Researcher: The target is a TumE family toxin-antitoxin protein from Thiothrix lacustris: MAYNTMMKAKKLLDSKHAFDDGAIQQLVIWDLPKPVFGSQHHYKYSLYYGKNGERIVGYDNERGKGDHKHIHGQEYPYTFSGLDVLVRDFLDDVKRVKHER

The starting binder is this nanobody: QVQLVESGGGVVQTGDSLMLSCTVSGHTSSVKAMGWFRQTPRKQREFVAAILLLSGFTIYGNSVKGRFTVSRDNAKNMVYLRMNSLKPEDTAVYFCAVALNSGGFRTEPSTFAYWGQGTQVTVSS

Predicted starting complex, target first:
């Protein structure tokens, strides 16, 4: 992360929700002045759903890996098509894993 | 090809609440996000809030987070801004805006395609 990028970033979302069953859902999204290394867009994000210290669903583009997601510990590439689609896809995956239990 | 009309502006006291409305008409099927900006005479247009229409995801400017709520009524093609706990520094012209960009959303004015004419909100001490 470039020093100048950190000085001008805008945090779009930083929300955390704790569910009655002990699950945690956290969405952090930044709008950066420069593209994130490994991505073709200006957002840096970390969307998390987990329980008992285990990440069950994750979407992120950190550490130069580009856009990717995690489902039950397995990593997959993810095609970024905008914030609206990103958030929808994450929430759909969370719904799906909740109904598995 | 998209027209926006704001309403609900006015003069209120510090601590009051106010709700702004924006009617969106014309070629509305292309609208991907609806938002609010505000401007004072000597400052750049400031992002206030937006709602992304597919996910329902809402985004707020730091100065209004926790006090303002954006919402929508898709059946009526309306977007609302409920402003609670108003302060004198919220005094501004408030503009409704829509984004058509399917590739990405940003909170910068240049990414919004159509704008309303604005409605004045004045918060007295």
């Amino acid at each position: 992360m470039a020093y100048n990028t950190m000085m001008k970033a805008k945090k779009l979302l930083d929300s955390k929700h704790a569910f009655d069953d002990g699950a945690i859902q956290q969405l952090v999204i930044w709008d950066l002045p420069k593209p994130v290394f490994g991505s073709q867009h200006h957002y840096k994000y970390s969307l998390y759903y987990g329980k008992n210290g285990e990440r069950i669903v994750g979407y992120d583009n950190e550490r130069g890996k580009g856009d990717h997601k995690h489902i039950h510990g397995q990593e997959y590439p993810y095609t970024f098509s905008g914030l609206d689609v990103l958030v929808r896809d994450f929430l759909d995956d969370v719904k799906r894993v909740k109904h598995e239990r | 090809q998209v027209q926006l009309v704001e309403s609900g502006g006015g003069v209120v006291q510090t601590g009051d609440s106010l709700m702004l409305s924006c009617t969106v008409s014309g070629h509305t099927s292309s609208v991907k996000a609806m938002g609010w900006f505000r401007q004072t005479p000597r400052k750049q247009r400031e992002f206030v809030a937006a709602i992304l229409l597919l996910s329902g995801f809402t985004i707020y400017g730091n100065s209004v987070k926790g006090r303002f709520t954006v919402s929508r009524d898709n059946a009526k093609n309306m977007v609302y801004l409920r402003m609670n706990s108003l302060k004198p520094e919220d005094t501004a012209v408030y503009f409704c805006a829509v984004a058509l960009n399917s590739g990405g959303f940003r909170t910068e004015p240049s990414t919004f395609a159509y704008w309303g004419q604005g409605t004045q909100v004045t918060v007295s001490s």

Where do they meet?

Modeller: All structures and binding effects here are computed, not measured. Numbering is sequential along each chain, not by an antibody scheme.

The binder's CDR2 loop lies against a target helix bearing Leu83, Asp84, Val87 and Arg88, hydrogen bonding to Asp84 and reaching the strand residues Leu12, Leu13 and Ile29. In CDR3, the Phe105 backbone bonds to target Tyr43, while Arg106 and Glu108 form salt bridges with target Asp31 and Lys10, respectively.

Researcher: What does F57L do in CDR2?

Modeller: It is expected to enhance affinity and is carried forward. Leucine keeps the contacts with target Leu13 and Val87 but gives up Ile29. A smaller hydrophobic side chain may fit more comfortably between strand and helix.

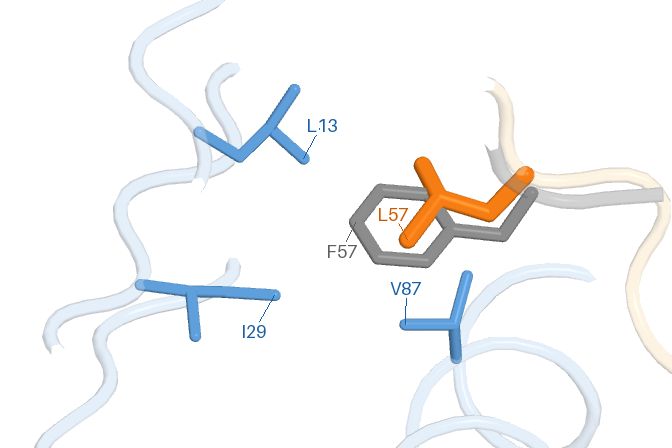
F57L beside target Leu13, Ile29 and Val87, with the old side chain gray, the new one orange and target residues blue. Here and below, any dashes link polar atoms that lie close in one sampled model; some don't hold up in repeat predictions, and the text doesn't count them.

Researcher: And L52G, in the same loop?

Modeller: The calculation disfavors it. Leu52 rests against target Leu83 and Asp84, whereas glycine, with no side chain, only grazes Asp84. Binder Leu54 also loses some helix contacts.

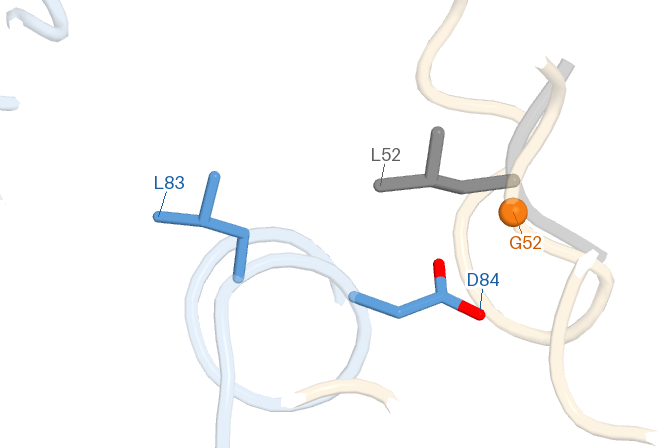
L52G with target Leu83 and Asp84.

Researcher: What about L52T together with R106K?

Modeller: This mutant is predicted to diminish binding sharply. No reliable complex emerges. The substitutions put at risk both Leu52's packing and Arg106's bonds to target Asp31 and His42, so neither can be singled out.

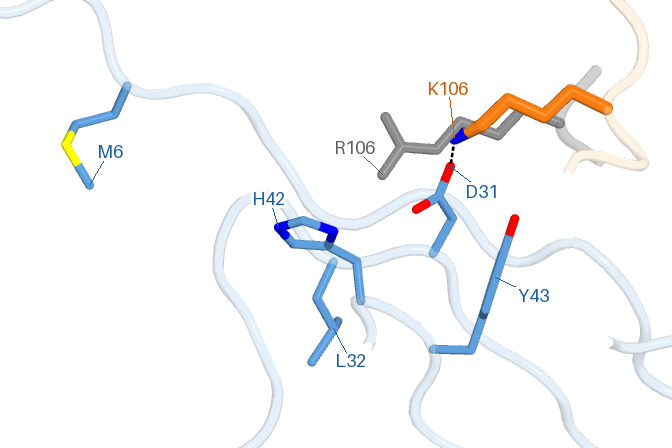
R106K with target Met6, Asp31, Leu32, His42 and Tyr43.

Researcher: How does T107M fare in CDR3?

Modeller: Predicted affinity is essentially unchanged, so the F57L mutant remains the best design so far. A hydrogen bond to target Lys10 gives way to hydrophobic contact with Leu12, apparently an even trade.

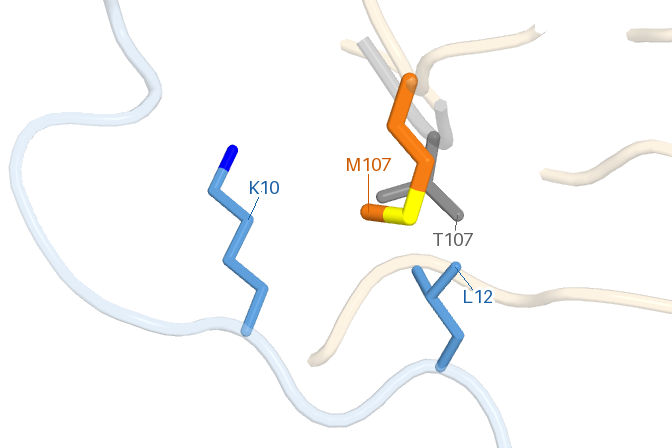
T107M with target Lys10 and Leu12.

Researcher: What happens with S55R in CDR2?

Modeller: It is strongly disfavored by the calculation. Ser55 hydrogen bonds to target Asp84 and nestles against Val87 and Arg88. The mutant cannot be placed with confidence, perhaps because arginine is too large and brings positive charge near target Arg88.

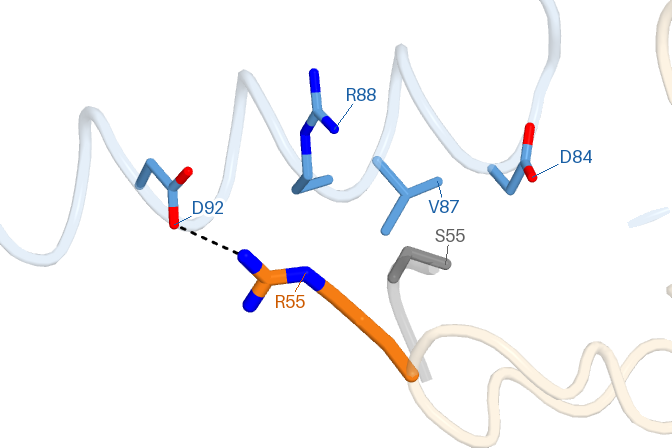
S55R with target Asp84, Val87, Arg88 and Asp92.

Researcher: And I59F, further along CDR2?

Modeller: That is expected to reduce affinity. The ring keeps isoleucine's contact with target Leu12 and adds Leu83, so the contacts alone do not explain the decline.

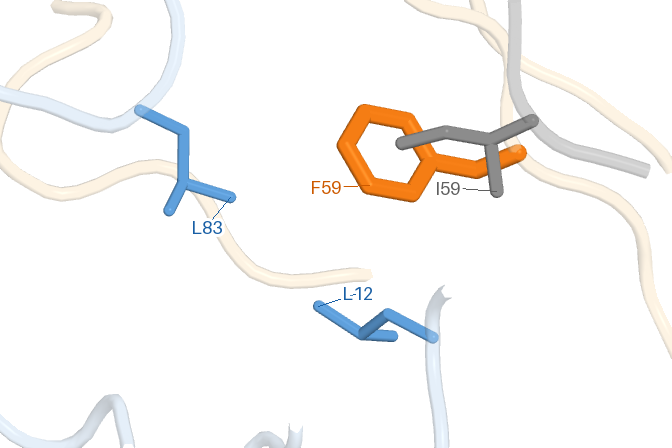
I59F with target Leu12 and Leu83.

Researcher: What does L52N give?

Modeller: Binding is predicted to diminish greatly, with no dependable pose. Asparagine is close to leucine in size but polar, which suggests that the contact with target Leu83 needs a hydrophobic partner.

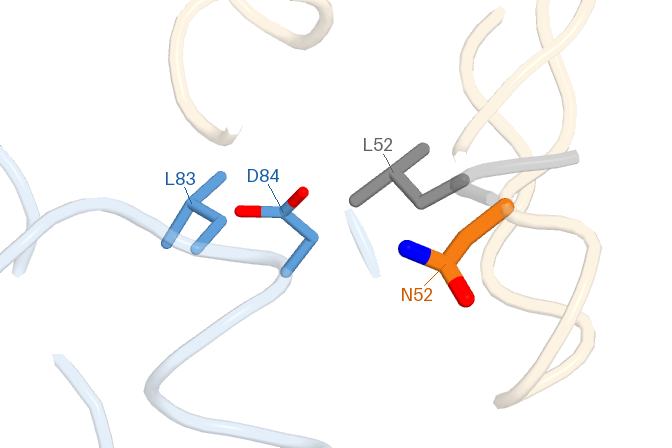
L52N with target Leu83 and Asp84.

Researcher: How about L54M, also in CDR2?

Modeller: The calculation disfavors this substitution. Methionine preserves the backbone bond to target Asp84 and the packing against Asp84, Val85 and Arg88. However, binder Leu53 loses its own backbone bond to Asp84, hinting at a disturbed loop.

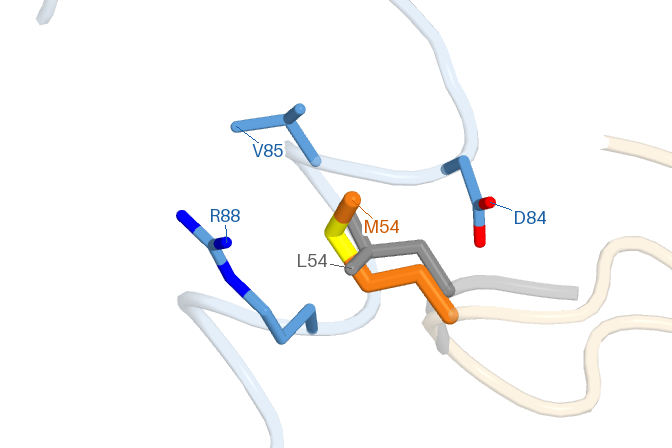
L54M with target Asp84, Val85 and Arg88.

Researcher: And S55D?

Modeller: A large reduction in affinity is expected, and the binding geometry becomes uncertain. Serine's hydroxyl can donate a hydrogen bond to target Asp84, whereas another carboxylate would probably repel it.

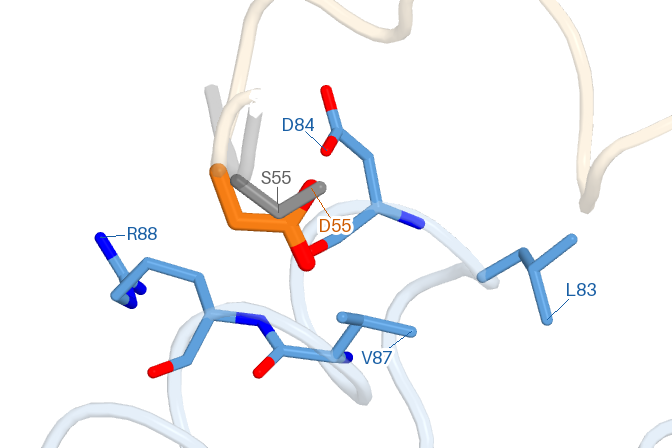
S55D laid onto the earlier design's pose, with target Leu83, Asp84, Val87 and Arg88.

Researcher: What if T58E in CDR2 is combined with T107M?

Modeller: The pair is predicted to boost binding and joins F57L in the best design so far. Thr58 brushes target Leu13 and Thr107 bonds to Lys10, yet neither replacement holds a steady contact. Instead the pose shifts: binder Ser102 gains a hydrogen bond to target Asp84, and binder Phe105 meets Ile29 and Leu83. Binder Leu52 loses its helix packing and Leu53 its backbone bond.

Since T107M alone is neutral, T58E appears to matter, on its own or in combination, though how is unclear.

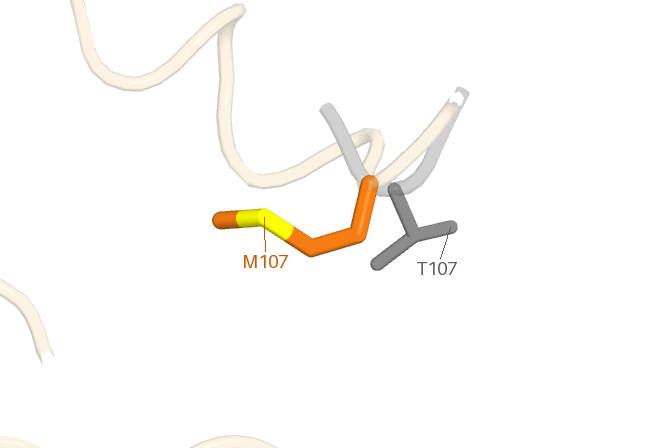
T107M with the old binder laid onto the new pose and no target residue near enough to draw.

Researcher: On that background, what do L54I and I59Y do?

Modeller: Together they are heavily disfavored by the calculation, leaving no trustworthy pose. Beforehand, Leu54 lies against target Asp84, Val85 and Arg88, while Ile59 skims Leu13. Altered branching, the larger ring or both could be responsible.

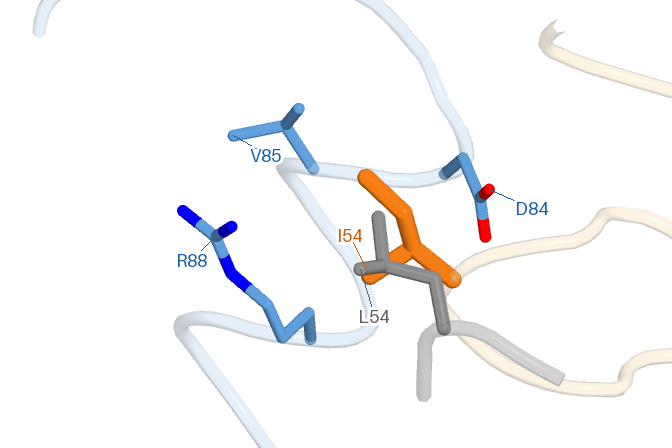
L54I with target Asp84, Val85 and Arg88.

Researcher: And L54P?

Modeller: It is expected to reduce affinity. Proline, which constrains the backbone, loses leucine's helix contacts, and binder Ser55 leaves target Val87 and Arg88. New contacts, including a salt bridge from binder Lys65 to target Asp14, apparently do not compensate.

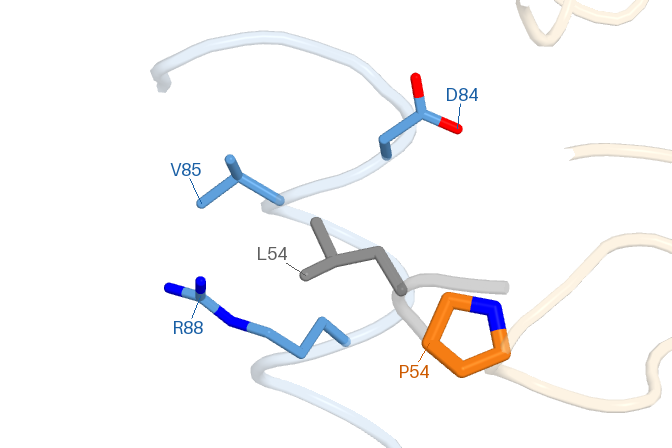
L54P with target Asp84, Val85 and Arg88.

Researcher: What is the prediction for I59H?

Modeller: It is predicted to diminish binding severely, with no convincing complex. Histidine may be too polar or the wrong shape for this hydrophobic stretch of strand, but Ile59's faint contact with target Leu13 hardly explains so large an effect.

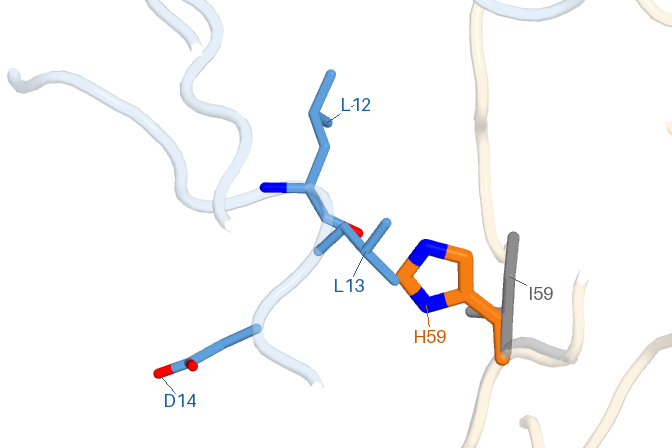
I59H laid onto the earlier design's pose, with target Leu12, Leu13 and Asp14.

Researcher: How does S55L compare?

Modeller: The calculation disfavors it. Like serine in this pose, leucine touches target Val87 and Arg88. But binder Leu54 loses target Asp84 and Arg88, and binder Leu57 loses Val87, as though the added bulk displaces its neighbors.

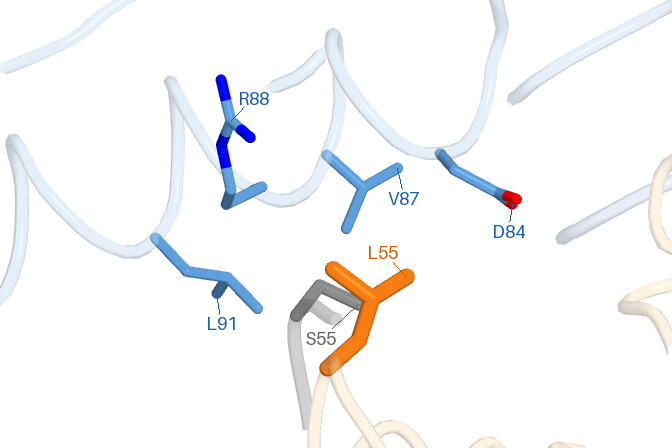
S55L with target Asp84, Val87, Arg88 and Leu91.

Researcher: And S55I?

Modeller: Reduced affinity is expected here too. Isoleucine retains the contacts with target Val87 and Arg88, while binder Leu54 again parts from Asp84 and Arg88. Every substitution at position 55 so far fits a preference for a small side chain.

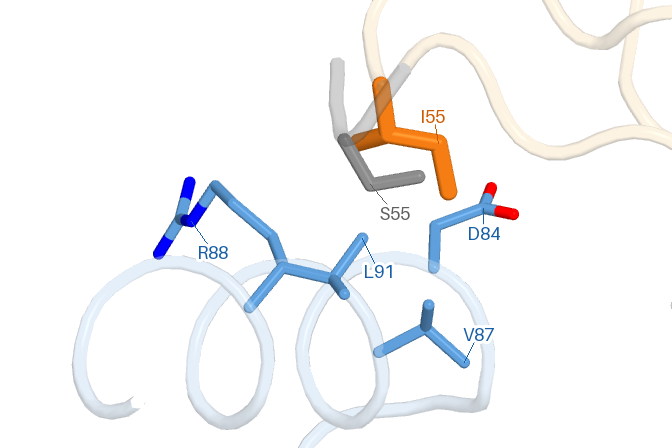
S55I with target Asp84, Val87, Arg88 and Leu91.

Researcher: What about G104D in CDR3?

Modeller: This mutant is favored by the calculation and becomes the best design so far. Glycine lightly contacts target Leu12, Tyr43 and Leu83, and aspartate only grazes Tyr43, so the benefit is probably indirect. The pose shifts, restoring binder Leu52's packing against target Leu83 and Asp84 and binder Leu54's backbone bond to Asp84. Meanwhile, binder Phe105 withdraws from target Ile29, Leu83 and Asp84.

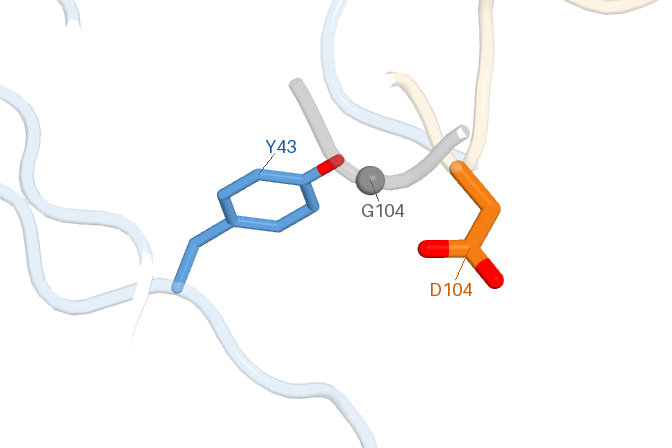
G104D with target Tyr43, the old binder laid onto the new pose.

Researcher: From there, what do G56P in CDR2 and S102K in CDR3 do?

Modeller: They are predicted to diminish binding greatly, and no pose is reliable. Gly56 scarcely reaches target Asp84, but Ser102 bonds to it through both backbone and side chain. Proline may distort CDR2, or lysine may break those bonds; the effects cannot be separated.

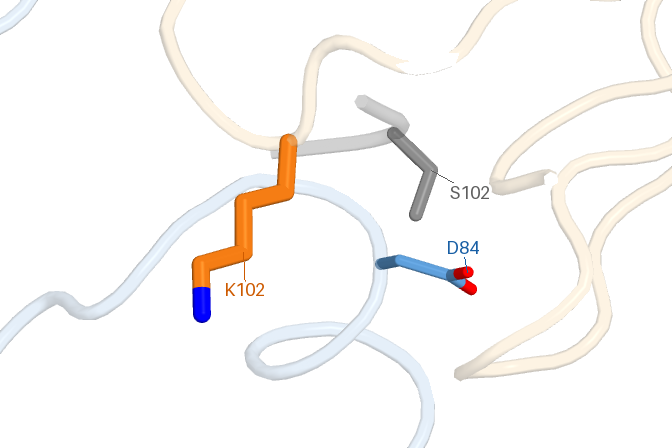
S102K laid onto the earlier design's pose, with target Asp84.

Researcher: And L53I in CDR2?

Modeller: It is expected to reduce affinity. Either side chain makes only glancing contact with target Asp84, but binder Ser102 loses its backbone bond to that residue. Leu53 may help position the neighboring loop.

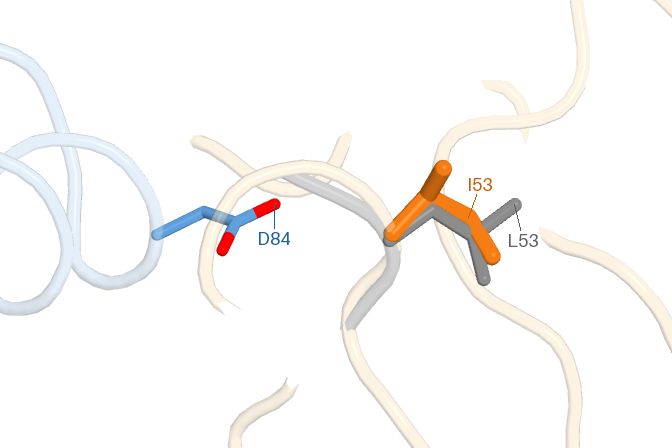
L53I with target Asp84.

Researcher: What about S55R with S102R?

Modeller: The calculation strongly disfavors the pair. Both serines hydrogen bond to target Asp84. In the mutant's shifted pose, Arg102 forms a salt bridge with Asp84, and Arg55 pairs with target Asp92 and touches Leu91. Binder Leu52's packing and Leu54's backbone bond are lost, suggesting that new salt bridges cannot replace the close fit.

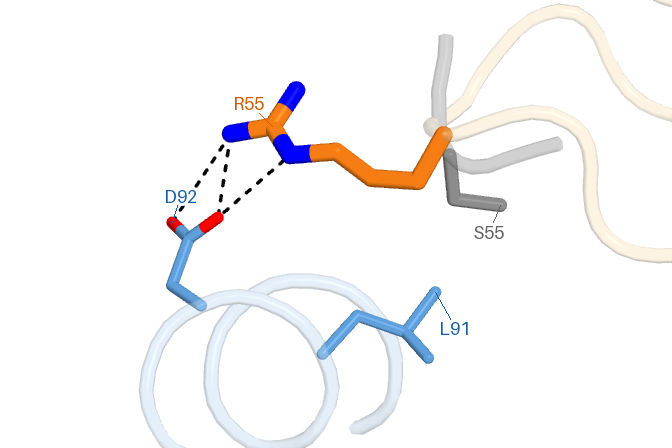
S55R with target Leu91 and Asp92, the old binder laid onto the new pose.

Researcher: Which design is best overall?

Modeller: The one carrying F57L, T58E, G104D and T107M, which has a confidently predicted interface and is strongly favored over the start: QVQLVESGGGVVQTGDSLMLSCTVSGHTSSVKAMGWFRQTPRKQREFVAAILLLSGLEIYGNSVKGRFTVSRDNAKNMVYLRMNSLKPEDTAVYFCAVALNSGDFRMEPSTFAYWGQGTQVTVSS

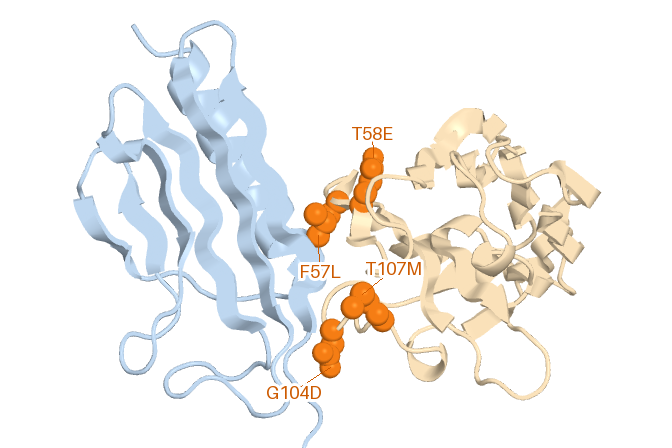
The final complex, with the target pale blue, the binder pale orange and the substituted side chains as orange spheres.

Researcher: What does this target want from a binder?

Modeller: The predictions favor a close fit around target Asp84, with hydrogen bonds from the binder's small Ser55 and Ser102 and its Leu54 backbone, while Gly103 bonds to the backbone of target Leu83. Around these they favor aliphatic binder side chains: Leu52 and Leu54 against the helix, Leu57 between target Leu13 and Val87, and Ile59 against Leu12.

In CDR3, the favored design keeps the salt bridges from Arg106 to target Asp31 and Glu108 to target Lys10, plus Phe105's backbone bond to Tyr43. Binder Met107 ends up against target Lys10 and Leu12, while Glu58 and Asp104 seem to act indirectly.

The predictions argue against bulk or charge at binder position 55, glycine or polar residues at 52, aromatic rings at 59, and even conservative substitutions at 53 and 54.